# Mutating a minibinder against the ribosome maturation factor RimM

The surface this binder covers on RimM, a ribosome maturation factor from Magnetococcales, consists largely of β-strands and their adjoining loops. It offers hydrophobic side chains, charged residues among them, and a strand edge whose backbone is open to hydrogen bonding. All structures and binding outcomes described here come from computation, not from experiment.

Target sequence: MTDTPEEWISVGRLLGPFGVKGWIRVLSHTDPPDGILDFDDWWVGRSDDGGNPQASQLRQVALLDGESHSRGIVAQLEGIDTPETARLWSGLGIWVPRSALPEPDGDAHYWADMIGCQVVEESGNGLGTVDYLFATGANDVLVVRSEDGKEKLLPFIREVVLTVDVDRKIITVCLMPGM

Starting binder, 77 residues: RLYYSSNYGSKKKDLYEQAREFIEEEEDDDDVAVVLYIEKVDDKTFIVYYKLSNGEQREAEIELDDDNNIVKFKRIR

Predicted complex (target, then binder):
Amino acid sequence: MTDTPEEWISVGRLLGPFGVKGWIRVLSHTDPPDGILDFDDWWVGRSDDGGNPQASQLRQVALLDGESHSRGIVAQLEGIDTPETARLWSGLGIWVPRSALPEPDGDAHYWADMIGCQVVEESGNGLGTVDYLFATGANDVLVVRSEDGKEKLLPFIREVVLTVDVDRKIITVCLMPGM
Amino acid sequence: RLYYSSNYGSKKKDLYEQAREFIEEEEDDDDVAVVLYIEKVDDKTFIVYYKLSNGEQREAEIELDDDNNIVKFKRIR
């Protein structure tokens, strides 16, 4: 059951040079954005919009240093020590393998694990599939789409989300607690 | 498959956050409200289901204008 091909998680994109020592600007896809700096290694390669990269096209590079500024995120990568070299890497996507993600604490779950899950009520009644998530100041929100195109926005809180079974890809919810 | 981005789904985030603000203004400070879910009725009309700290459940109809701003917030119950 664990022979599934390595899943690559998109975490950002390299932009352009920053400064004269080979630092490079980064567009982060993590939330919070500086979470991309928590990975010791990045896998970089060409990015096809919306596509999963081929593993043979990725280069593993060490993250040597990184900073989060009001103007964005900048990083120093192994082997990039001049602006000319940094410019050559501009536009490449950044991925990490799913196995590089730390084990979530307690009931925490990665968004990548929840997208595509079937959402059901305790009765077994299906509500649809998780299409995407977004963050608010208080909690994450699941956007659940049924087959007929109807949408429900469900807050990811203990009163609403009862269980998340990532192996079965099933999320169980309670829409009207106390009923 | 789409990228995961902090800007992904911004229209739905705007709706959700506006609904929370209207609920907070509609209910007393002592009645902390929790959104249970929001469902779409049609292109501009949604129902928000929420619960107060005393356990009472409430429903409100939301209407949006063309700029995705709430222009009507009306409790059904």

The starting binder meets this surface mainly with two elements. In helix 1, its Lys12, Lys13 and Tyr16 gather around target Phe134. In strand 1, its Leu36, Tyr37 and Ile38 lie against the target's Lys152 to Leu154 segment and C-terminal loop. Each mutant is made from, and compared with, the best design so far, called the baseline.

## 1. Arg1 to Ser

Binder Arg1, in the N-terminal loop, has no stable contact with the target. Replacing it with serine leaves predicted binding about the same, and the baseline stands. Ser1 only grazes target Asp31, Pro32 and Ala108, so one loosely engaged residue seems to have replaced another.

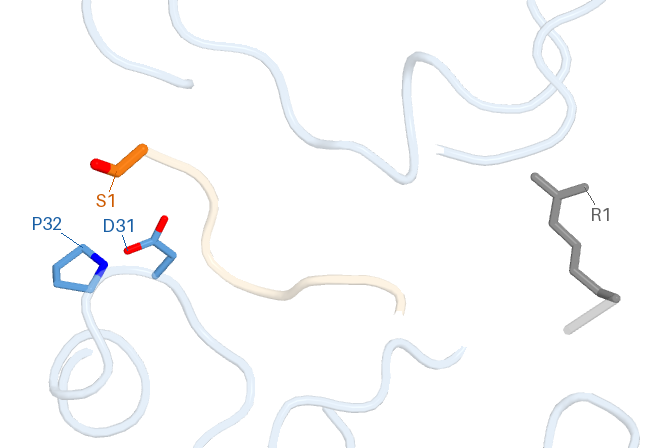
Arg1 to Ser near target Asp31 and Pro32, with the old binder overlaid on the new pose (old side chain gray, new orange, target residues blue). Dashes in these pictures mark polar contacts in a single prediction; the text counts only contacts that most of the models share.

## 2. Arg20 to Leu

Binder Arg20, in helix 1, brushes target Ala138 and Asn139. The predicted effect of leucine here is positive, and this mutant becomes the baseline. Leu20 makes no lasting target contact, although binder Lys40 now rests against target Glu151. The benefit may be indirect, perhaps through how the helix settles within the binder.

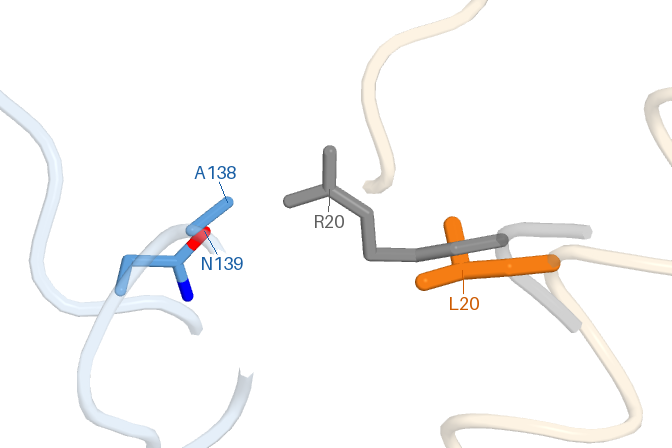
Arg20 to Leu, with target Ala138 and Asn139.

## 3. Tyr16 to Ala

Binder Tyr16, in helix 1, lies against target Phe134, Thr136 and Val141. Cutting it back to alanine is predicted to diminish binding sharply, so tyrosine stays. The mutant cannot be placed reliably on the target. A methyl group probably leaves bare a largely nonpolar patch that the aromatic ring covers.

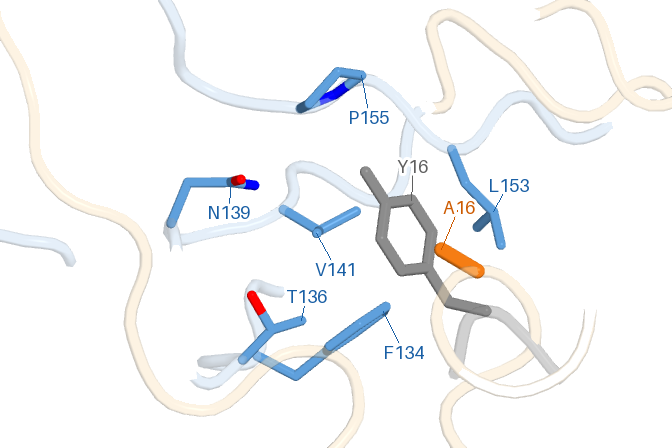
Tyr16 to Ala, overlaid on the baseline pose, with target Phe134, Thr136 and Val141.

## 4. Ile38 to Val

Binder Ile38, in strand 1, packs against target Leu153 and shares a backbone hydrogen bond with it. Valine is just one carbon smaller, yet its predicted effect is strongly negative, and isoleucine is retained. Val38 keeps both interactions, while binder Lys40 loses its contact with target Glu151. Looser packing along the strand is plausible, but the contacts hardly explain so large a loss.

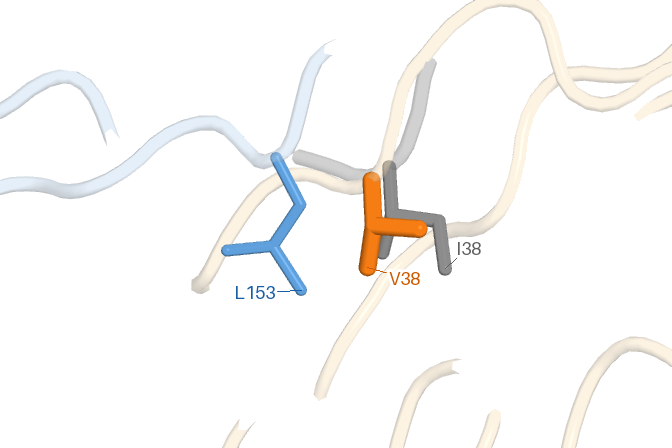
Ile38 to Val beside target Leu153.

## 5. Arg1 to His and Asn7 to Ile

In the current baseline, binder Arg1 forms a salt bridge with target Asp140, and binder Asn7, in helix 1, lightly touches target Tyr132 and Leu133. Histidine and isoleucine together are predicted to diminish binding, and neither is kept. His1 skims target Asp31, Ala108 and His109, while Ile7 meets target Gly50 and Gly51. The lost salt bridge may matter, but serine was tolerated at position 1 in the starting design, and either mutation could be responsible.

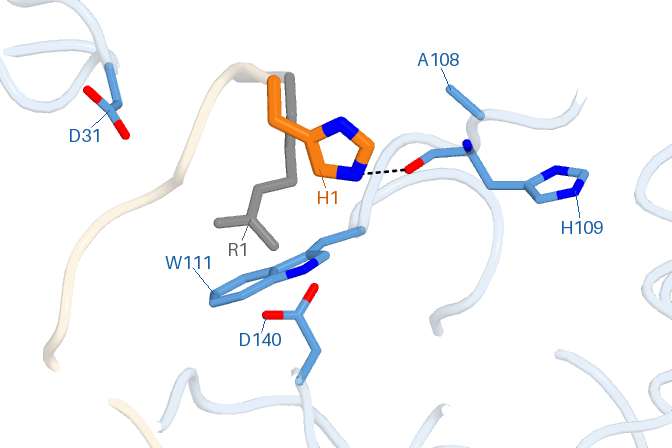
Arg1 to His, with target Asp31, Ala108, His109 and Asp140.

## 6. Leu36 to Tyr

Binder Leu36, in strand 1, rests on target Pro177. With tyrosine in its place, the predicted effect is strongly negative, and the mutant is discarded. No dependable binding arrangement emerges. The broad, rigid ring may not fit against the target's C-terminal loop.

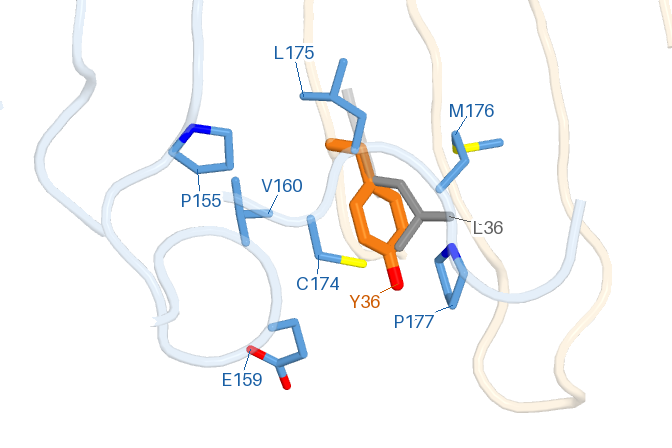
Leu36 to Tyr, with target Glu159, Val160, Met176 and Pro177.

## 7. Ser5 to Ala

Binder Ser5, in the N-terminal loop, makes only glancing contact with target His29. Alanine is predicted to diminish binding, so serine remains. Ala5 forms a backbone hydrogen bond with His29 and touches target Trp111, and binder Tyr3 reaches target Tyr110. These gains leave the result unexplained: added contacts need not improve an interface.

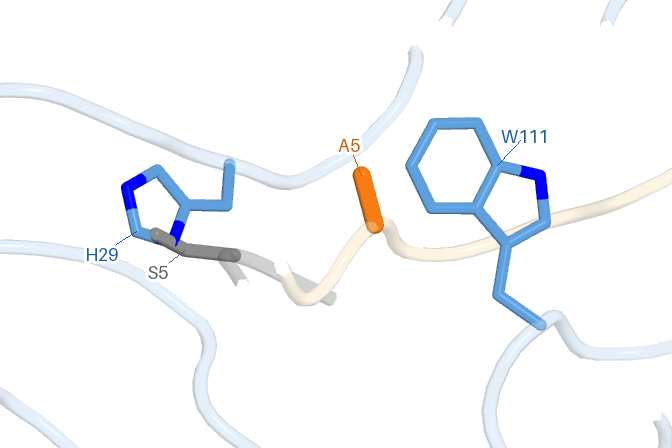
Ser5 to Ala near target His29 and Trp111, with the old binder overlaid on the new pose.

## 8. Glu17 to Asp

Binder Glu17, in helix 1, just reaches target Thr136. Aspartate keeps the charge on a shorter side chain. The predicted effect is negative, and the baseline is unchanged.

Asp17 still grazes Thr136, and binder Tyr37 and Tyr49 gain contact with target Met176. However, binder Lys13 loses its hydrogen bond to target Ala135, and binder Tyr4 leaves target Ala112. Aspartate's lower helix propensity may disturb helix 1.

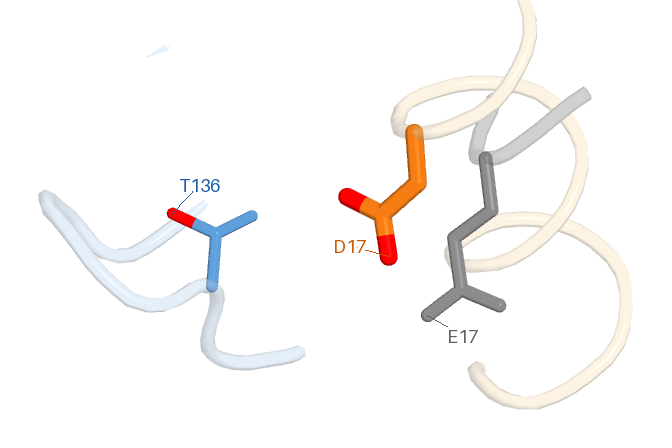
Glu17 to Asp beside target Thr136.

## 9. Lys12 to Leu and Glu39 to Lys

Binder Lys12, in helix 1, lies across target Phe134 and Leu153 and forms a salt bridge with Glu151. Binder Glu39, in strand 1, pairs with target Lys152. Changing them to leucine and lysine is predicted to diminish binding greatly, and both mutations are dropped.

Leu12 packs against target Val143, Glu151 and Leu153, while Lys39 scarcely reaches Glu151 and Lys152. Both original salt bridges vanish, and a new one between binder Lys40 and target Glu151 apparently cannot compensate. Poorer charge matching is a likely cause, though each mutation's share is unknown.

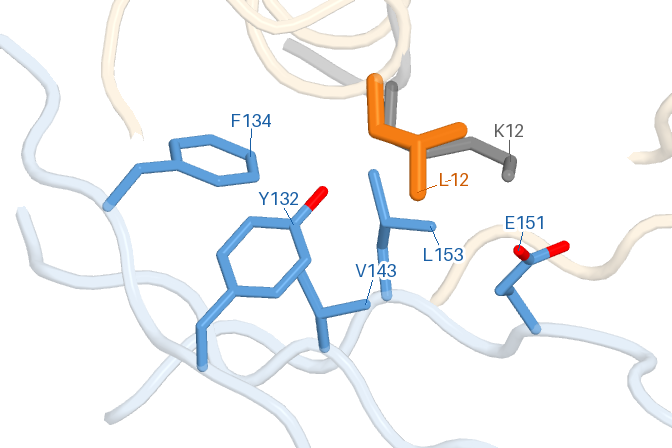
Lys12 to Leu, with target Phe134, Val143, Glu151 and Leu153.

## 10. Tyr3 to Phe

Binder Tyr3, in the N-terminal loop, leans on target Trp111. Removing its hydroxyl to give phenylalanine has an essentially neutral predicted effect, and tyrosine stays. Phe3 contacts target Trp111 and Asp31, while binder Glu39 loses its salt bridge to target Lys152. The hydroxyl seems dispensable, or gains and losses may cancel.

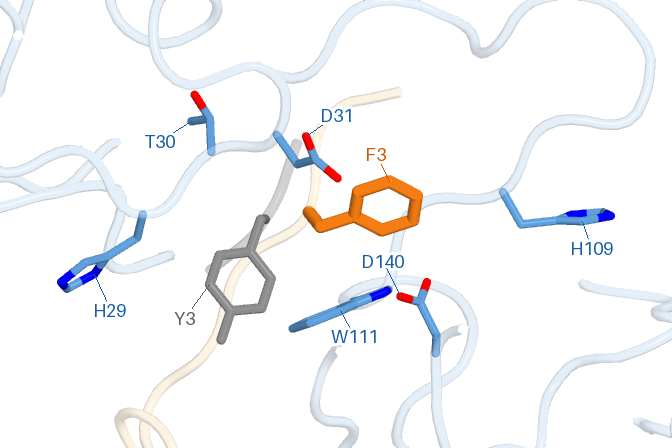
Tyr3 to Phe, with target His29, Asp31 and Trp111.

## 11. Leu36 to Met

Binder Leu36, the strand 1 residue against target Pro177, now changes to methionine. This mutation is predicted to boost binding and joins the baseline. Met36 packs against target Glu159, Val160 and Met176. Its flexible, unbranched chain can probably follow a surface that branched leucine fits less well and bulky tyrosine fits poorly.

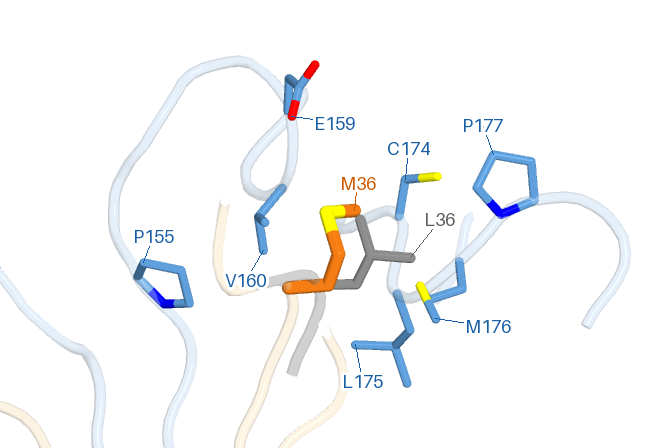
Leu36 to Met, with target Glu159, Val160, Met176 and Pro177.

## 12. Lys51 to Glu

Binder Lys51, in strand 2, has only marginal contact with target Glu159 and Pro177 in this baseline. Reversing its charge leaves predicted binding roughly level, and the mutation is not adopted.

The binder shifts, however. Its Glu51 forms a salt bridge with target Arg87 and its Asp14 with target Arg13, while its Lys12 leaves target Phe134, Glu151 and Leu153. The tie may reflect a different set of interactions, so it says little about glutamate in the original arrangement.

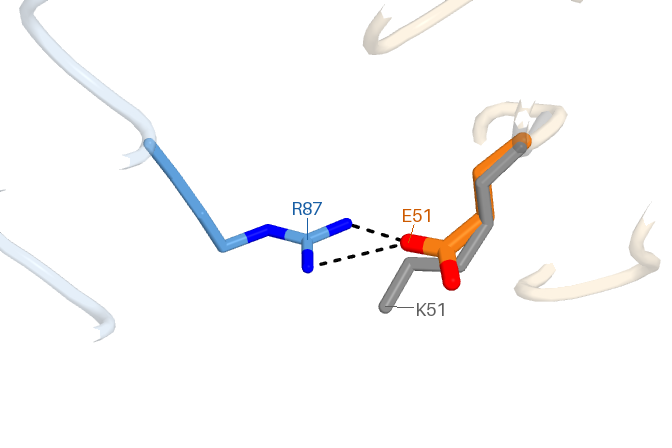
Lys51 to Glu near target Arg87, with the old binder overlaid on the new pose.

## 13. Tyr4 to Ile and Ser6 to Leu

Binder Tyr4, in the N-terminal loop, brushes target Ser10, His29 and Trp111, whereas binder Ser6, in helix 1, has no consistent partner. The predicted effect of isoleucine and leucine together is negative, so neither is carried forward. Ile4 meets target Ile9, Leu6 meets target His29, and binder Leu2 gains target Thr30. The new packing does not explain the decline or show which mutation causes it.

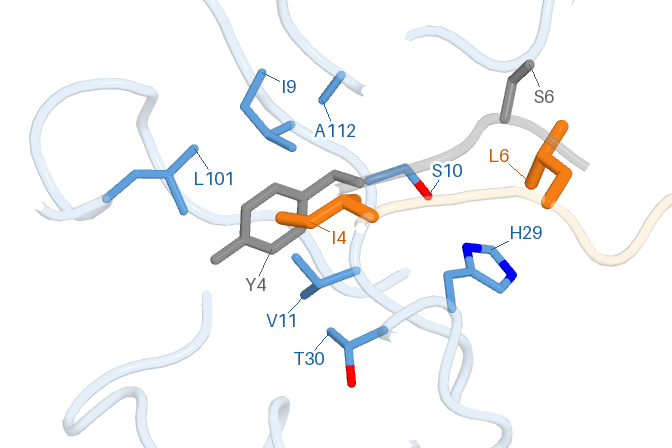
Tyr4 to Ile and Ser6 to Leu, with target Ile9, Ser10, His29 and Thr30.

## 14. Tyr49 to Arg

Binder Tyr49, in strand 2, lightly touches target Met176. Arginine is predicted to diminish binding and is set aside. Arg49 packs more fully against Met176, but binder Tyr37 loses contact with target Lys152 and Leu154. The ring at position 49 may help hold strand 1 side chains in place.

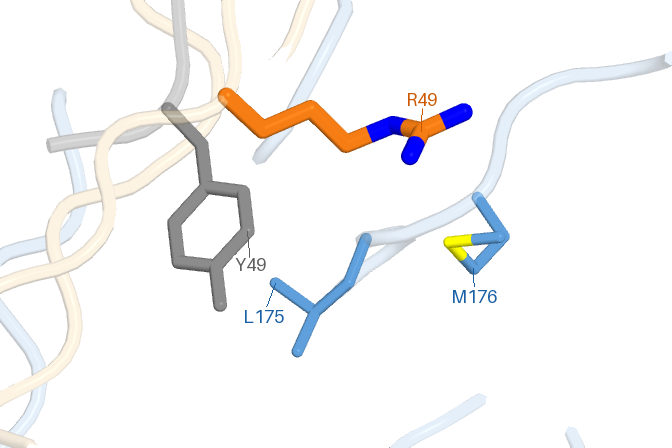
Tyr49 to Arg, with target Leu175 and Met176.

## 15. Lys13 to Asn

Binder Lys13, in helix 1, lies along target Phe134 and hydrogen bonds to the backbone of Ala135. Asparagine has a strongly negative predicted effect, so lysine is kept.

Asn13 still touches Phe134 but lacks the hydrogen bond, and binder Lys12 loses its packing against target Phe134 and Leu153. Binder Tyr16 and Glu17 pick up target Pro155 and Gly137, respectively. Asparagine is probably too short to reach Ala135, which may let the helix slip.

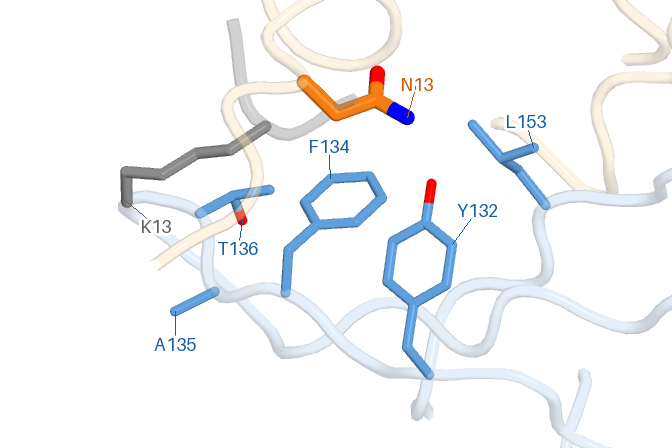
Lys13 to Asn, with target Phe134, Ala135 and Leu153.

## 16. Glu17 to Tyr

Binder Glu17, the helix 1 residue that grazes target Thr136, is exchanged for tyrosine. The mutation is predicted to diminish binding severely and is rejected. Tyr17 packs against Thr136 and hydrogen bonds to the backbone of target Gly137, which does not account for the loss. Since aspartate also fares worse, glutamate may suit this position through its combination of charge and helix preference.

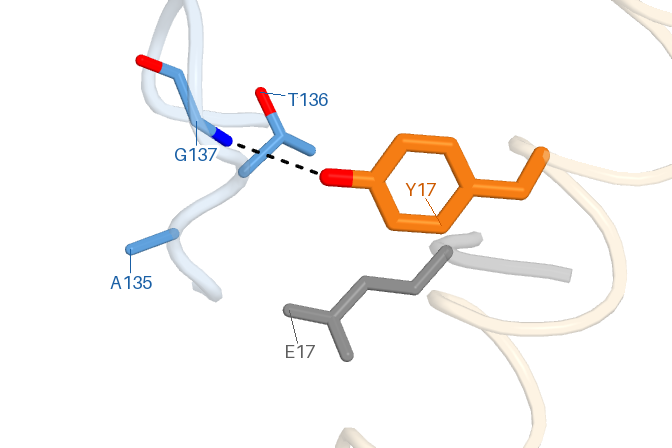
Glu17 to Tyr, with target Ala135, Thr136 and Gly137.

## 17. Lys12 to Arg

Binder Lys12, in helix 1, contacts target Phe134 and Leu153 and pairs with Glu151. For arginine, the predicted effect is positive, giving a new baseline. Arg12 preserves these interactions and also packs against Glu151. Its longer side chain and broad guanidinium group probably engage the carboxylate more fully while still covering the hydrophobic residues.

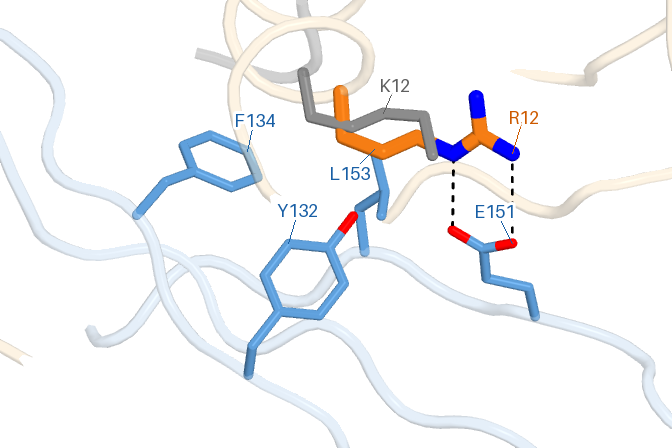
Lys12 to Arg, with target Phe134, Glu151 and Leu153.

## 18. Tyr8 to Glu and Tyr37 to Met

Binder Tyr8, in helix 1, has no persistent target contact. Binder Tyr37, in strand 1, sits among target Lys152, Leu154, Leu175 and Met179. Glutamate and methionine together are predicted to boost binding, and both are kept.

Glu8 forms a salt bridge with target Arg145 and engages target Tyr132 through packing and a backbone hydrogen bond. Met37 retains the tyrosine's partners. Elsewhere, binder Tyr3 gains a backbone hydrogen bond with target His29, and binder Met36 loses contact with target Glu159. The new charge pair is a plausible contributor, but neither mutation is tested alone.

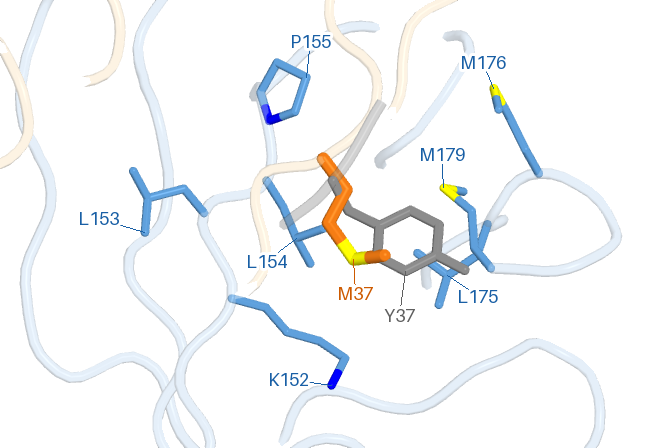
Tyr37 to Met, with target Lys152, Leu154, Leu175 and Met179.

## The final design

The best design carries Tyr8 to Glu, Lys12 to Arg, Arg20 to Leu, Leu36 to Met and Tyr37 to Met. It is predicted to bind far better than the starting design, and its interface is modelled with confidence.

Final sequence: RLYYSSNEGSKRKDLYEQALEFIEEEEDDDDVAVVMMIEKVDDKTFIVYYKLSNGEQREAEIELDDDNNIVKFKRIR

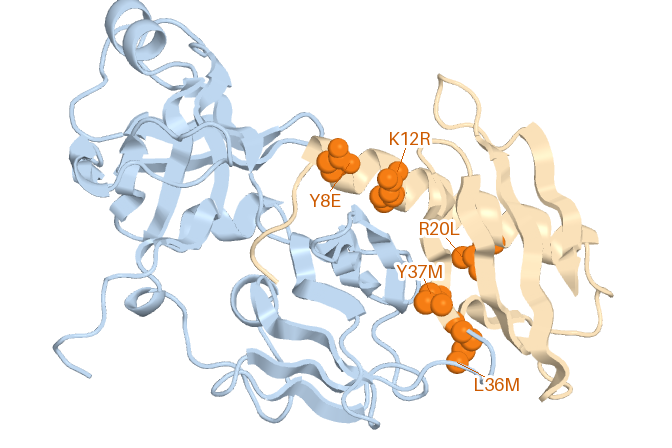
The final complex, with the target pale blue, the binder pale orange and side chains that differ from the start as orange spheres.

## What RimM wants from a binder

The predictions favor a helix that covers target Phe134. On the binder, this means an aromatic ring at position 16, a lysine at 13 long enough to reach the backbone of target Ala135, and a positive residue at 12, preferably arginine, facing target Glu151. Glutamate at 8 complements target Arg145, although its benefit is seen only alongside Met37.

They also favor a binder strand whose backbone pairs with target Glu151 and Leu153. It does best with flexible methionine at 36, a sizeable hydrophobic side chain at 37 and isoleucine at 38, with Glu39 opposite target Lys152. The binder's N-terminal loop adds contacts around target His29 to Asp31, but these vary between models and give weaker guidance.

The predictions argue against shrinking binder residues 13, 16 or 38, placing tyrosine at 36, or removing the charge pairs at 12 and 39 together. Glu17 and Tyr49 are also best retained despite their modest contacts, since the replacements tried lower predicted binding even when they touch the target more.